# Mutating a nanobody against a UPF0033 domain-containing protein

The target is a UPF0033 domain-containing protein, possibly just one domain of it.

Target sequence: MTNPAEKPMNNHSGGTPSEDTSLDLSGVVCPINFVKTKLKLESLSSGQILRVVLDKGEPLRNVPRSIRQEGHAILYAEEHGEQGWLWIRKK

Starting nanobody sequence: QLQLVESGGGLVQAGGSLRLSCTASGSAYAMGWFRQGPGKEREFVAYINLGDGSTYYADSVKGRFTISRDNAKNTLYLQMNSLKSEDTAVYYCAAFTGISFTRVVWGKGTRVTVSS

Nothing here is measured in a lab: every structure and every effect on binding is a computational prediction.

## 1. Phe101Gly

The binder's Phe101 rests against target Pro31. With glycine in its place, predicted binding is essentially unchanged, and the starting design remains the parent sequence, the best so far on which each variant is built. Gly101 only grazes Pro31, suggesting that the ring is dispensable.

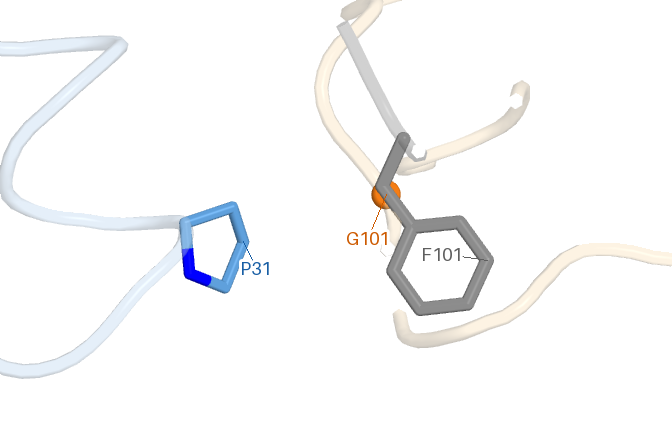
Phe101Gly beside target Pro31, with the old side chain in gray, the new in orange and target residues in blue. Dashes in these pictures mark polar contacts in a single prediction; the description keeps to bonds found in a majority of the models.

## 2. Tyr56Phe/Arg103Tyr

Binder Tyr56 lies against target Val29, while Arg103 brushes target Phe34. The pair is predicted to impair binding and is dropped. The variant cannot be placed reliably on the target, and either the lost hydroxyl or the replaced arginine could be responsible.

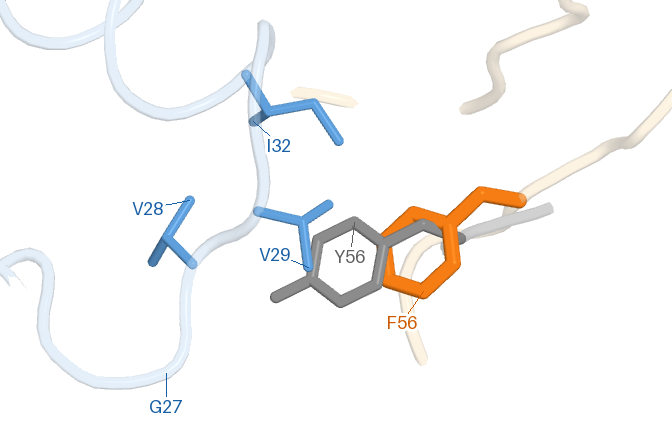
Tyr56Phe with target Gly27, Val28, Val29 and Ile32.

## 3. Val104Trp

Binder Val104 sits against Lys38 on a target helix. Predicted affinity falls with tryptophan, so valine stays. No dependable binding geometry emerges, but the indole may be too bulky for this spot.

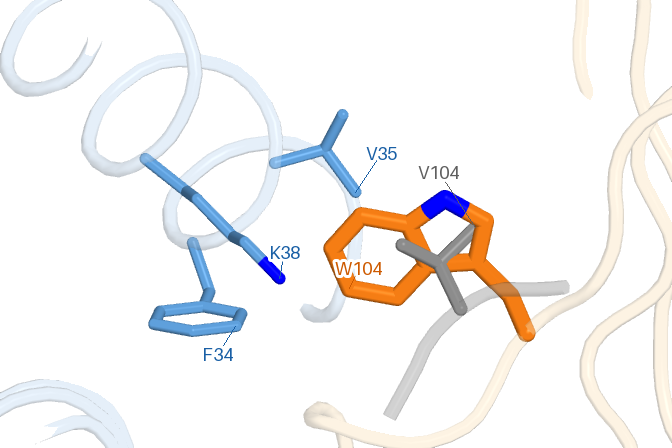
Val104Trp with target Phe34, Val35 and Lys38.

## 4. Tyr47Ser

The binder's Tyr47 covers target Pro31 and Ile32. Serine brings a predicted loss and is not kept. Its contacts are uncertain, though such a small polar side chain probably cannot cover these nonpolar residues as the ring does.

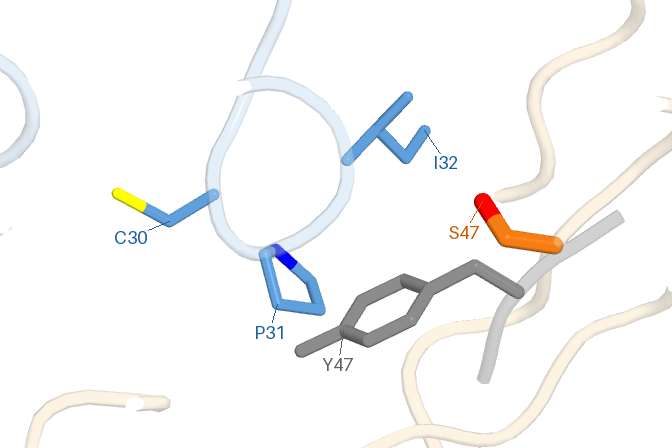
Tyr47Ser with target Cys30, Pro31 and Ile32.

## 5. Phe96Lys/Val104Glu

Binder Phe96 meets target Pro31 and Val35, and Val104 meets target Lys38. This variant underperforms badly in silico and is discarded. Its position on the target is unresolved. Burying charge against a largely nonpolar surface is likely costly, but the two mutations cannot be separated here.

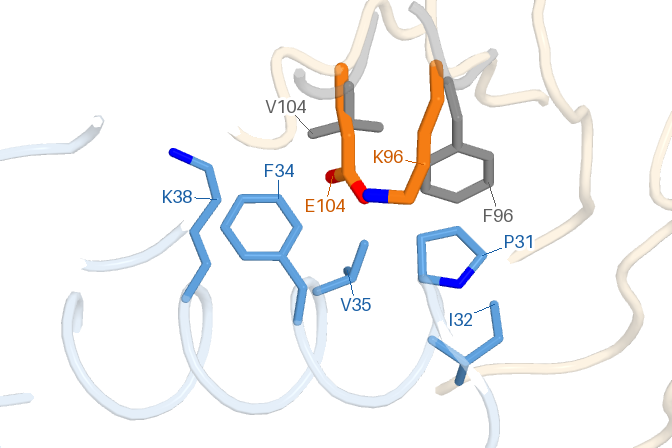
Phe96Lys/Val104Glu laid onto the earlier pose, near target Pro31, Val35 and Lys38.

## 6. Phe101Leu

Leucine replaces the binder ring that rests on target Pro31. The mutation is predicted to improve binding and enters the parent sequence.

Leu101 keeps the Pro31 contact. Elsewhere, binder Arg42 now reaches target Leu39, and binder Val104 gains target Phe34 and Val35. Since glycine was neutral, leucine may help by retaining some packing while letting its neighbors settle closer than the ring allows.

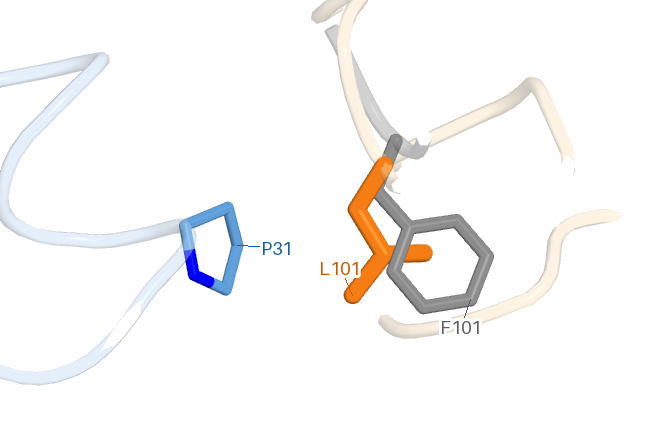
Phe101Leu with target Pro31.

## 7. Phe96Lys

Binder Phe96, seated on target Pro31 and Val35, now changes alone. Predicted affinity falls sharply, and phenylalanine is retained. No reliable complex emerges, but lysine here is evidently enough for a large predicted loss, probably because it trades hydrophobic packing for a poorly solvated charge.

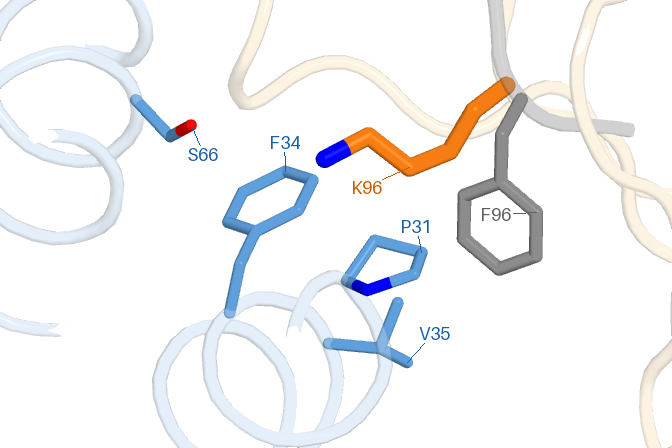
Phe96Lys laid onto the earlier pose, near target Pro31, Phe34, Val35 and Ser66.

## 8. Tyr47Val

Valine takes over from binder Tyr47 beside target Pro31 and Ile32. The predicted loss is large, and the parent sequence stands. The new contacts are unclear, but hydrophobicity alone seems insufficient, perhaps because valine lacks the ring's reach and flat face.

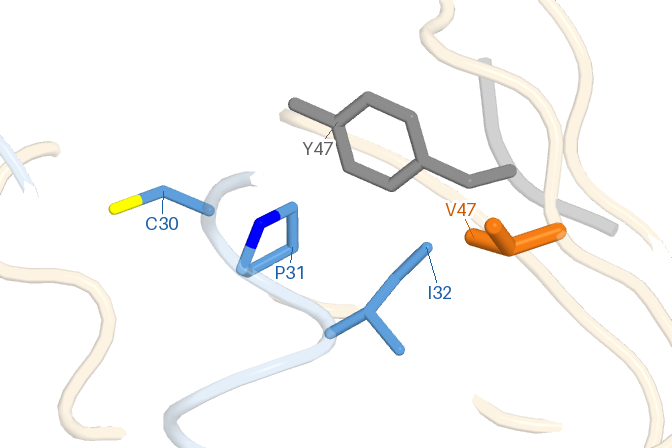
Tyr47Val with target Cys30, Pro31 and Ile32.

## 9. Val104Thr

In the parent sequence, Val104 nestles against target Phe34, Val35 and Lys38. Predicted binding is greatly reduced with threonine, which is set aside. The model finds no trustworthy placement. Threonine has nearly valine's shape, with a hydroxyl in place of a methyl, so polarity is the likely problem.

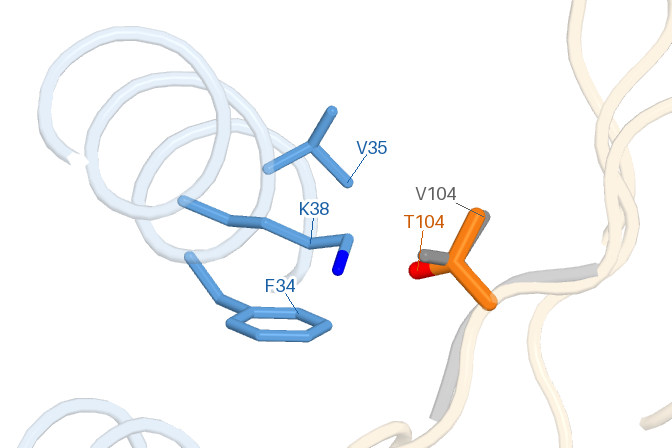
Val104Thr laid onto the earlier pose, near target Phe34, Val35 and Lys38.

## 10. Leu101Gly/Thr102Leu

Binder Leu101 touches target Pro31, and Thr102 touches target Ser66. Predicted affinity holds about level, so neither mutation is adopted.

Gly101 only skims target Arg65, Ser66 and Gln69. Leu102 contacts target Cys30, Pro31, Phe34 and Asn62, and makes a backbone hydrogen bond to Ser66. The binder's own Phe34 reaches target Leu39 and its Glu41 hydrogen-bonds to target Ser43, but its Val104 loses target Phe34. Gains and losses may cancel: added contacts do not guarantee a predicted gain.

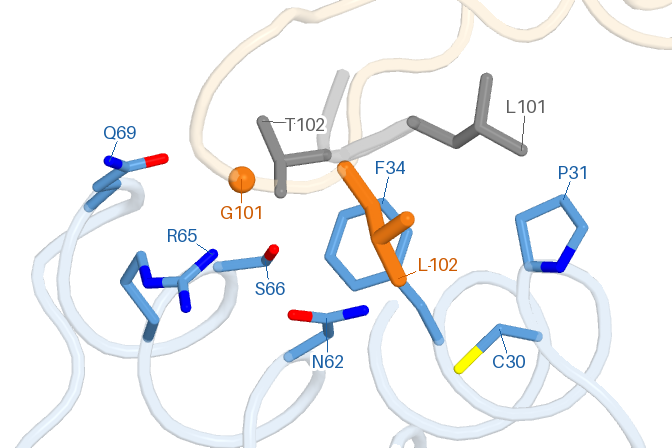
Leu101Gly/Thr102Leu with target Cys30, Pro31, Phe34, Asn62, Arg65, Ser66 and Gln69.

## 11. Tyr56Leu/Thr102Ser

Binder Tyr56 leans on target Val29 and Ile32, and Thr102 on target Ser66. The combination underperforms in silico and is dropped. Leu56 hardly reaches either former partner, while Ser102 meets target Phe34 and makes a backbone hydrogen bond to Ser66. Thinner packing at position 56 is a plausible cause, though neither mutation is tested alone.

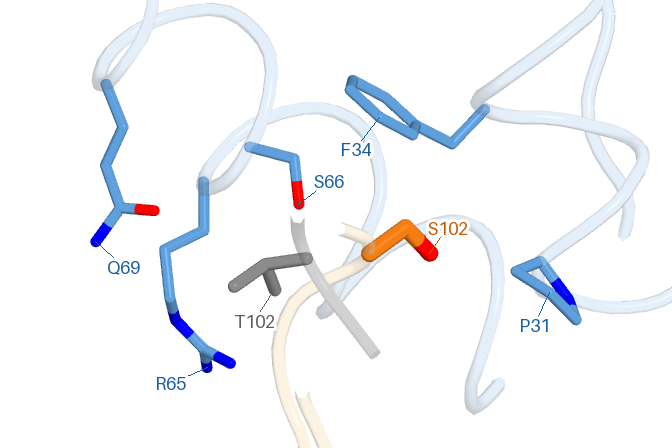
Thr102Ser with target Pro31, Phe34, Arg65, Ser66 and Gln69.

## 12. Val104Asp

Aspartate replaces the binder valine lying against target Phe34, Val35 and Lys38. It is predicted to impair binding severely, and valine stays. No clear pose results. Although Lys38 might offer a salt bridge, this site seems to favor nonpolar packing, perhaps partly on the lysine's hydrocarbon stem.

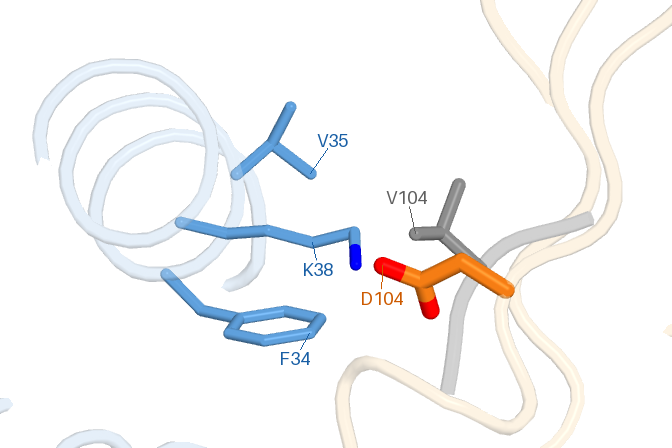
Val104Asp laid onto the earlier pose, near target Phe34, Val35 and Lys38.

## 13. Ser100Asn

Binder Ser100 makes only glancing contact with target Asn62 and Arg65. Asparagine gives a predicted loss and is not carried forward. It touches the same residues just as lightly, so local contacts do not explain the result. Binder Val104 does lose target Val35, which may reflect a shift of the loop.

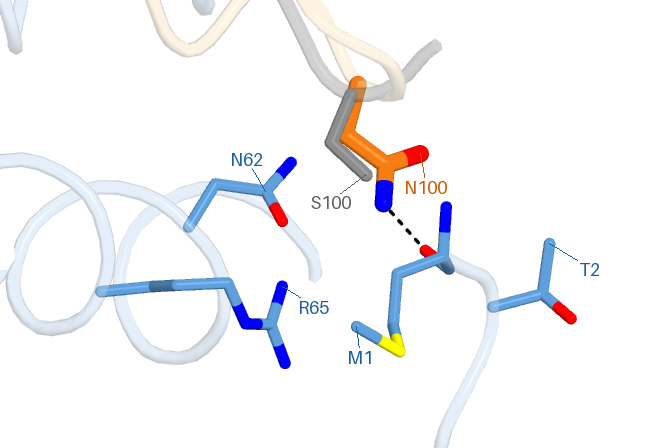
Ser100Asn with target Met1, Thr2, Asn62 and Arg65.

## 14. Tyr47Trp

Binder Tyr47, over target Pro31 and Ile32, becomes a larger aromatic. Predicted affinity falls steeply, so tyrosine remains. The variant's placement is uncertain. Together with serine and valine, tryptophan suggests that this site needs a ring of about tyrosine's size.

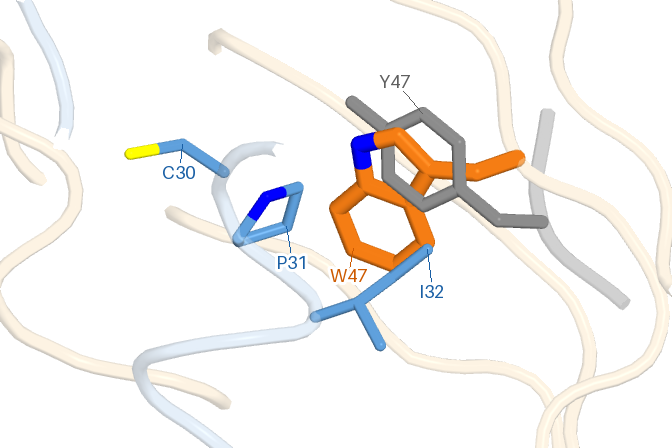
Tyr47Trp with target Cys30, Pro31 and Ile32.

## 15. Phe96Trp/Arg103Lys

Binder Phe96 presses on target Pro31 and Val35, while Arg103 lightly touches target Phe34 and Gln69. The result is a large predicted loss, and both mutations are discarded. The new contacts cannot be read reliably. Tryptophan may crowd the site, but a contribution from Arg103Lys cannot be excluded.

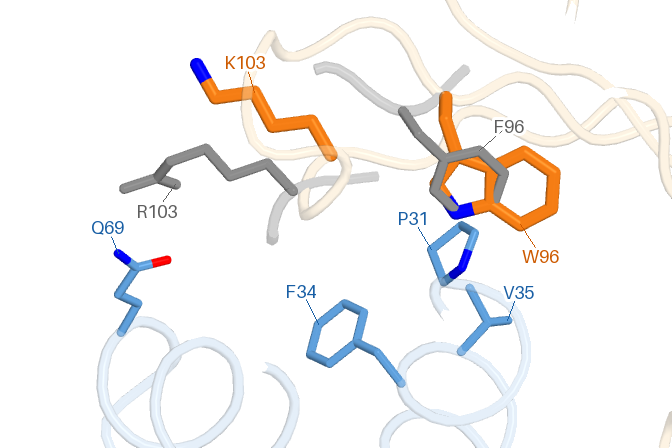
Phe96Trp/Arg103Lys with target Pro31, Phe34, Val35 and Gln69.

## 16. Thr102Pro

Binder Thr102 lies against Ser66 on a target helix. With proline, predicted binding is improved, and this variant becomes the parent sequence.

Pro102 contacts target Phe34 and Asn62, with a backbone hydrogen bond to Ser66. Binder Leu101 moves from target Pro31 to Arg65. As in variant 10, binder Phe34 gains target Leu39, binder Glu41 bonds to target Ser43, and binder Val104 loses target Phe34. Since those shared changes brought no net predicted gain there, proline's advantage may lie in holding the loop in a suitable shape.

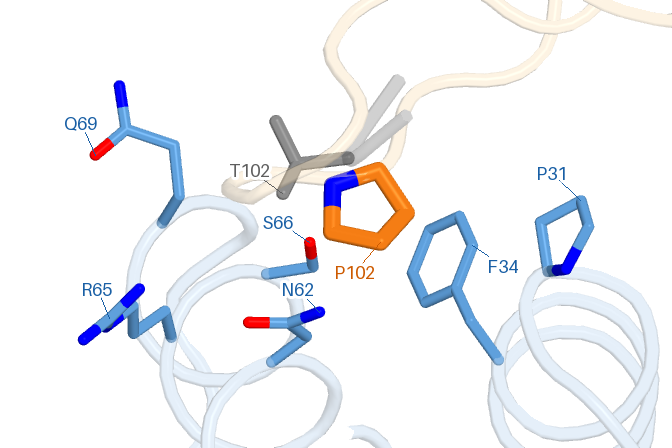
Thr102Pro with target Pro31, Phe34, Asn62, Arg65, Ser66 and Gln69.

## 17. Gly51Arg/Leu101Ala

Binder Gly51 has no consistent contact with the target, and Leu101 now rests on target Arg65 and Ser66. Predicted affinity rises, and both mutations are kept.

Arg51 also finds no steady partner. Ala101 keeps target Arg65 and adds a backbone hydrogen bond to target Gln69, which now also bonds to binder Arg103. Binder Pro102 trades target Phe34 and Asn62 for Pro31, and binder Val104 regains target Phe34. The smaller alanine may let the loop approach the helix, but neither mutation can be credited alone.

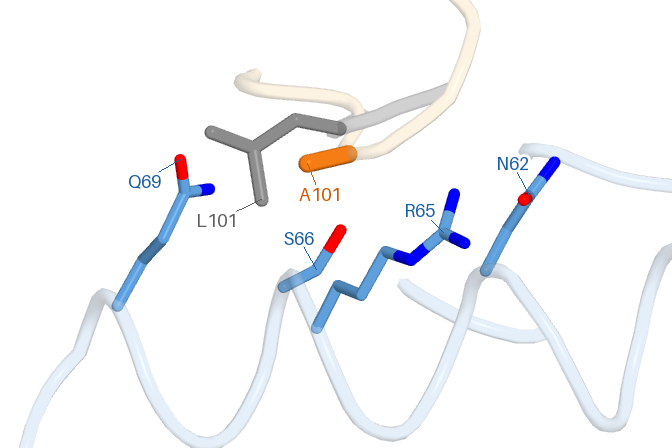
Leu101Ala with target Asn62, Arg65, Ser66 and Gln69.

## What this target wants from a binder

The best design carries Gly51Arg/Phe101Ala/Thr102Pro and far outperforms the starting nanobody in silico.

Final sequence: QLQLVESGGGLVQAGGSLRLSCTASGSAYAMGWFRQGPGKEREFVAYINLRDGSTYYADSVKGRFTISRDNAKNTLYLQMNSLKSEDTAVYYCAAFTGISAPRVVWGKGTRVTVSS

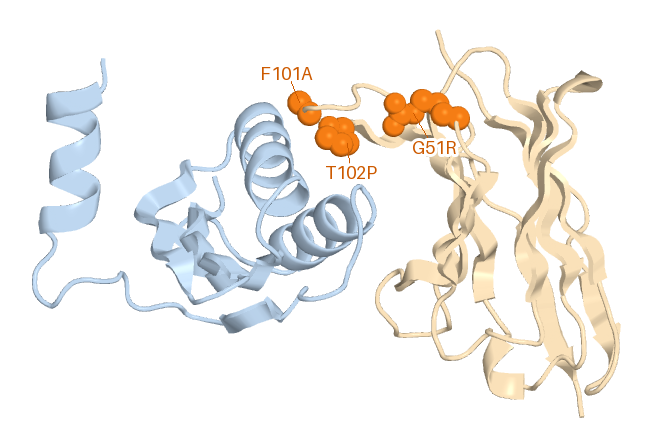
The final complex, with the target in pale blue, the binder in pale orange and the side chains that differ from the start as orange spheres.

The confidently modelled interface centers on a nonpolar patch of the target. Binder Tyr47 covers target Pro31 and Ile32, Phe96 covers target Pro31 and Val35, and Val104 fits against target Phe34, Val35 and Lys38. Binder Phe34, Arg42, Phe44 and Trp106, none of them mutated, add packing across target Ile32, Val35 and Leu39. The predictions favor tyrosine at 47, phenylalanine at 96 and a compact nonpolar side chain at 104.

Alongside this patch, binder Ile99, Ser100, Ala101 and Pro102 make backbone hydrogen bonds to target Asn62, Arg65, Gln69 and Ser66, respectively, and binder Arg103 also bonds to Gln69. Here the predictions favor serine over asparagine at 100, proline at 102 and, at least together with Arg51, alanine at 101.

They disfavor lysine at 96, polarity or bulk at 104, and shrinking or enlarging Tyr47. Keeping Tyr56 and Arg103 also looks prudent, although their replacements are tested only in pairs.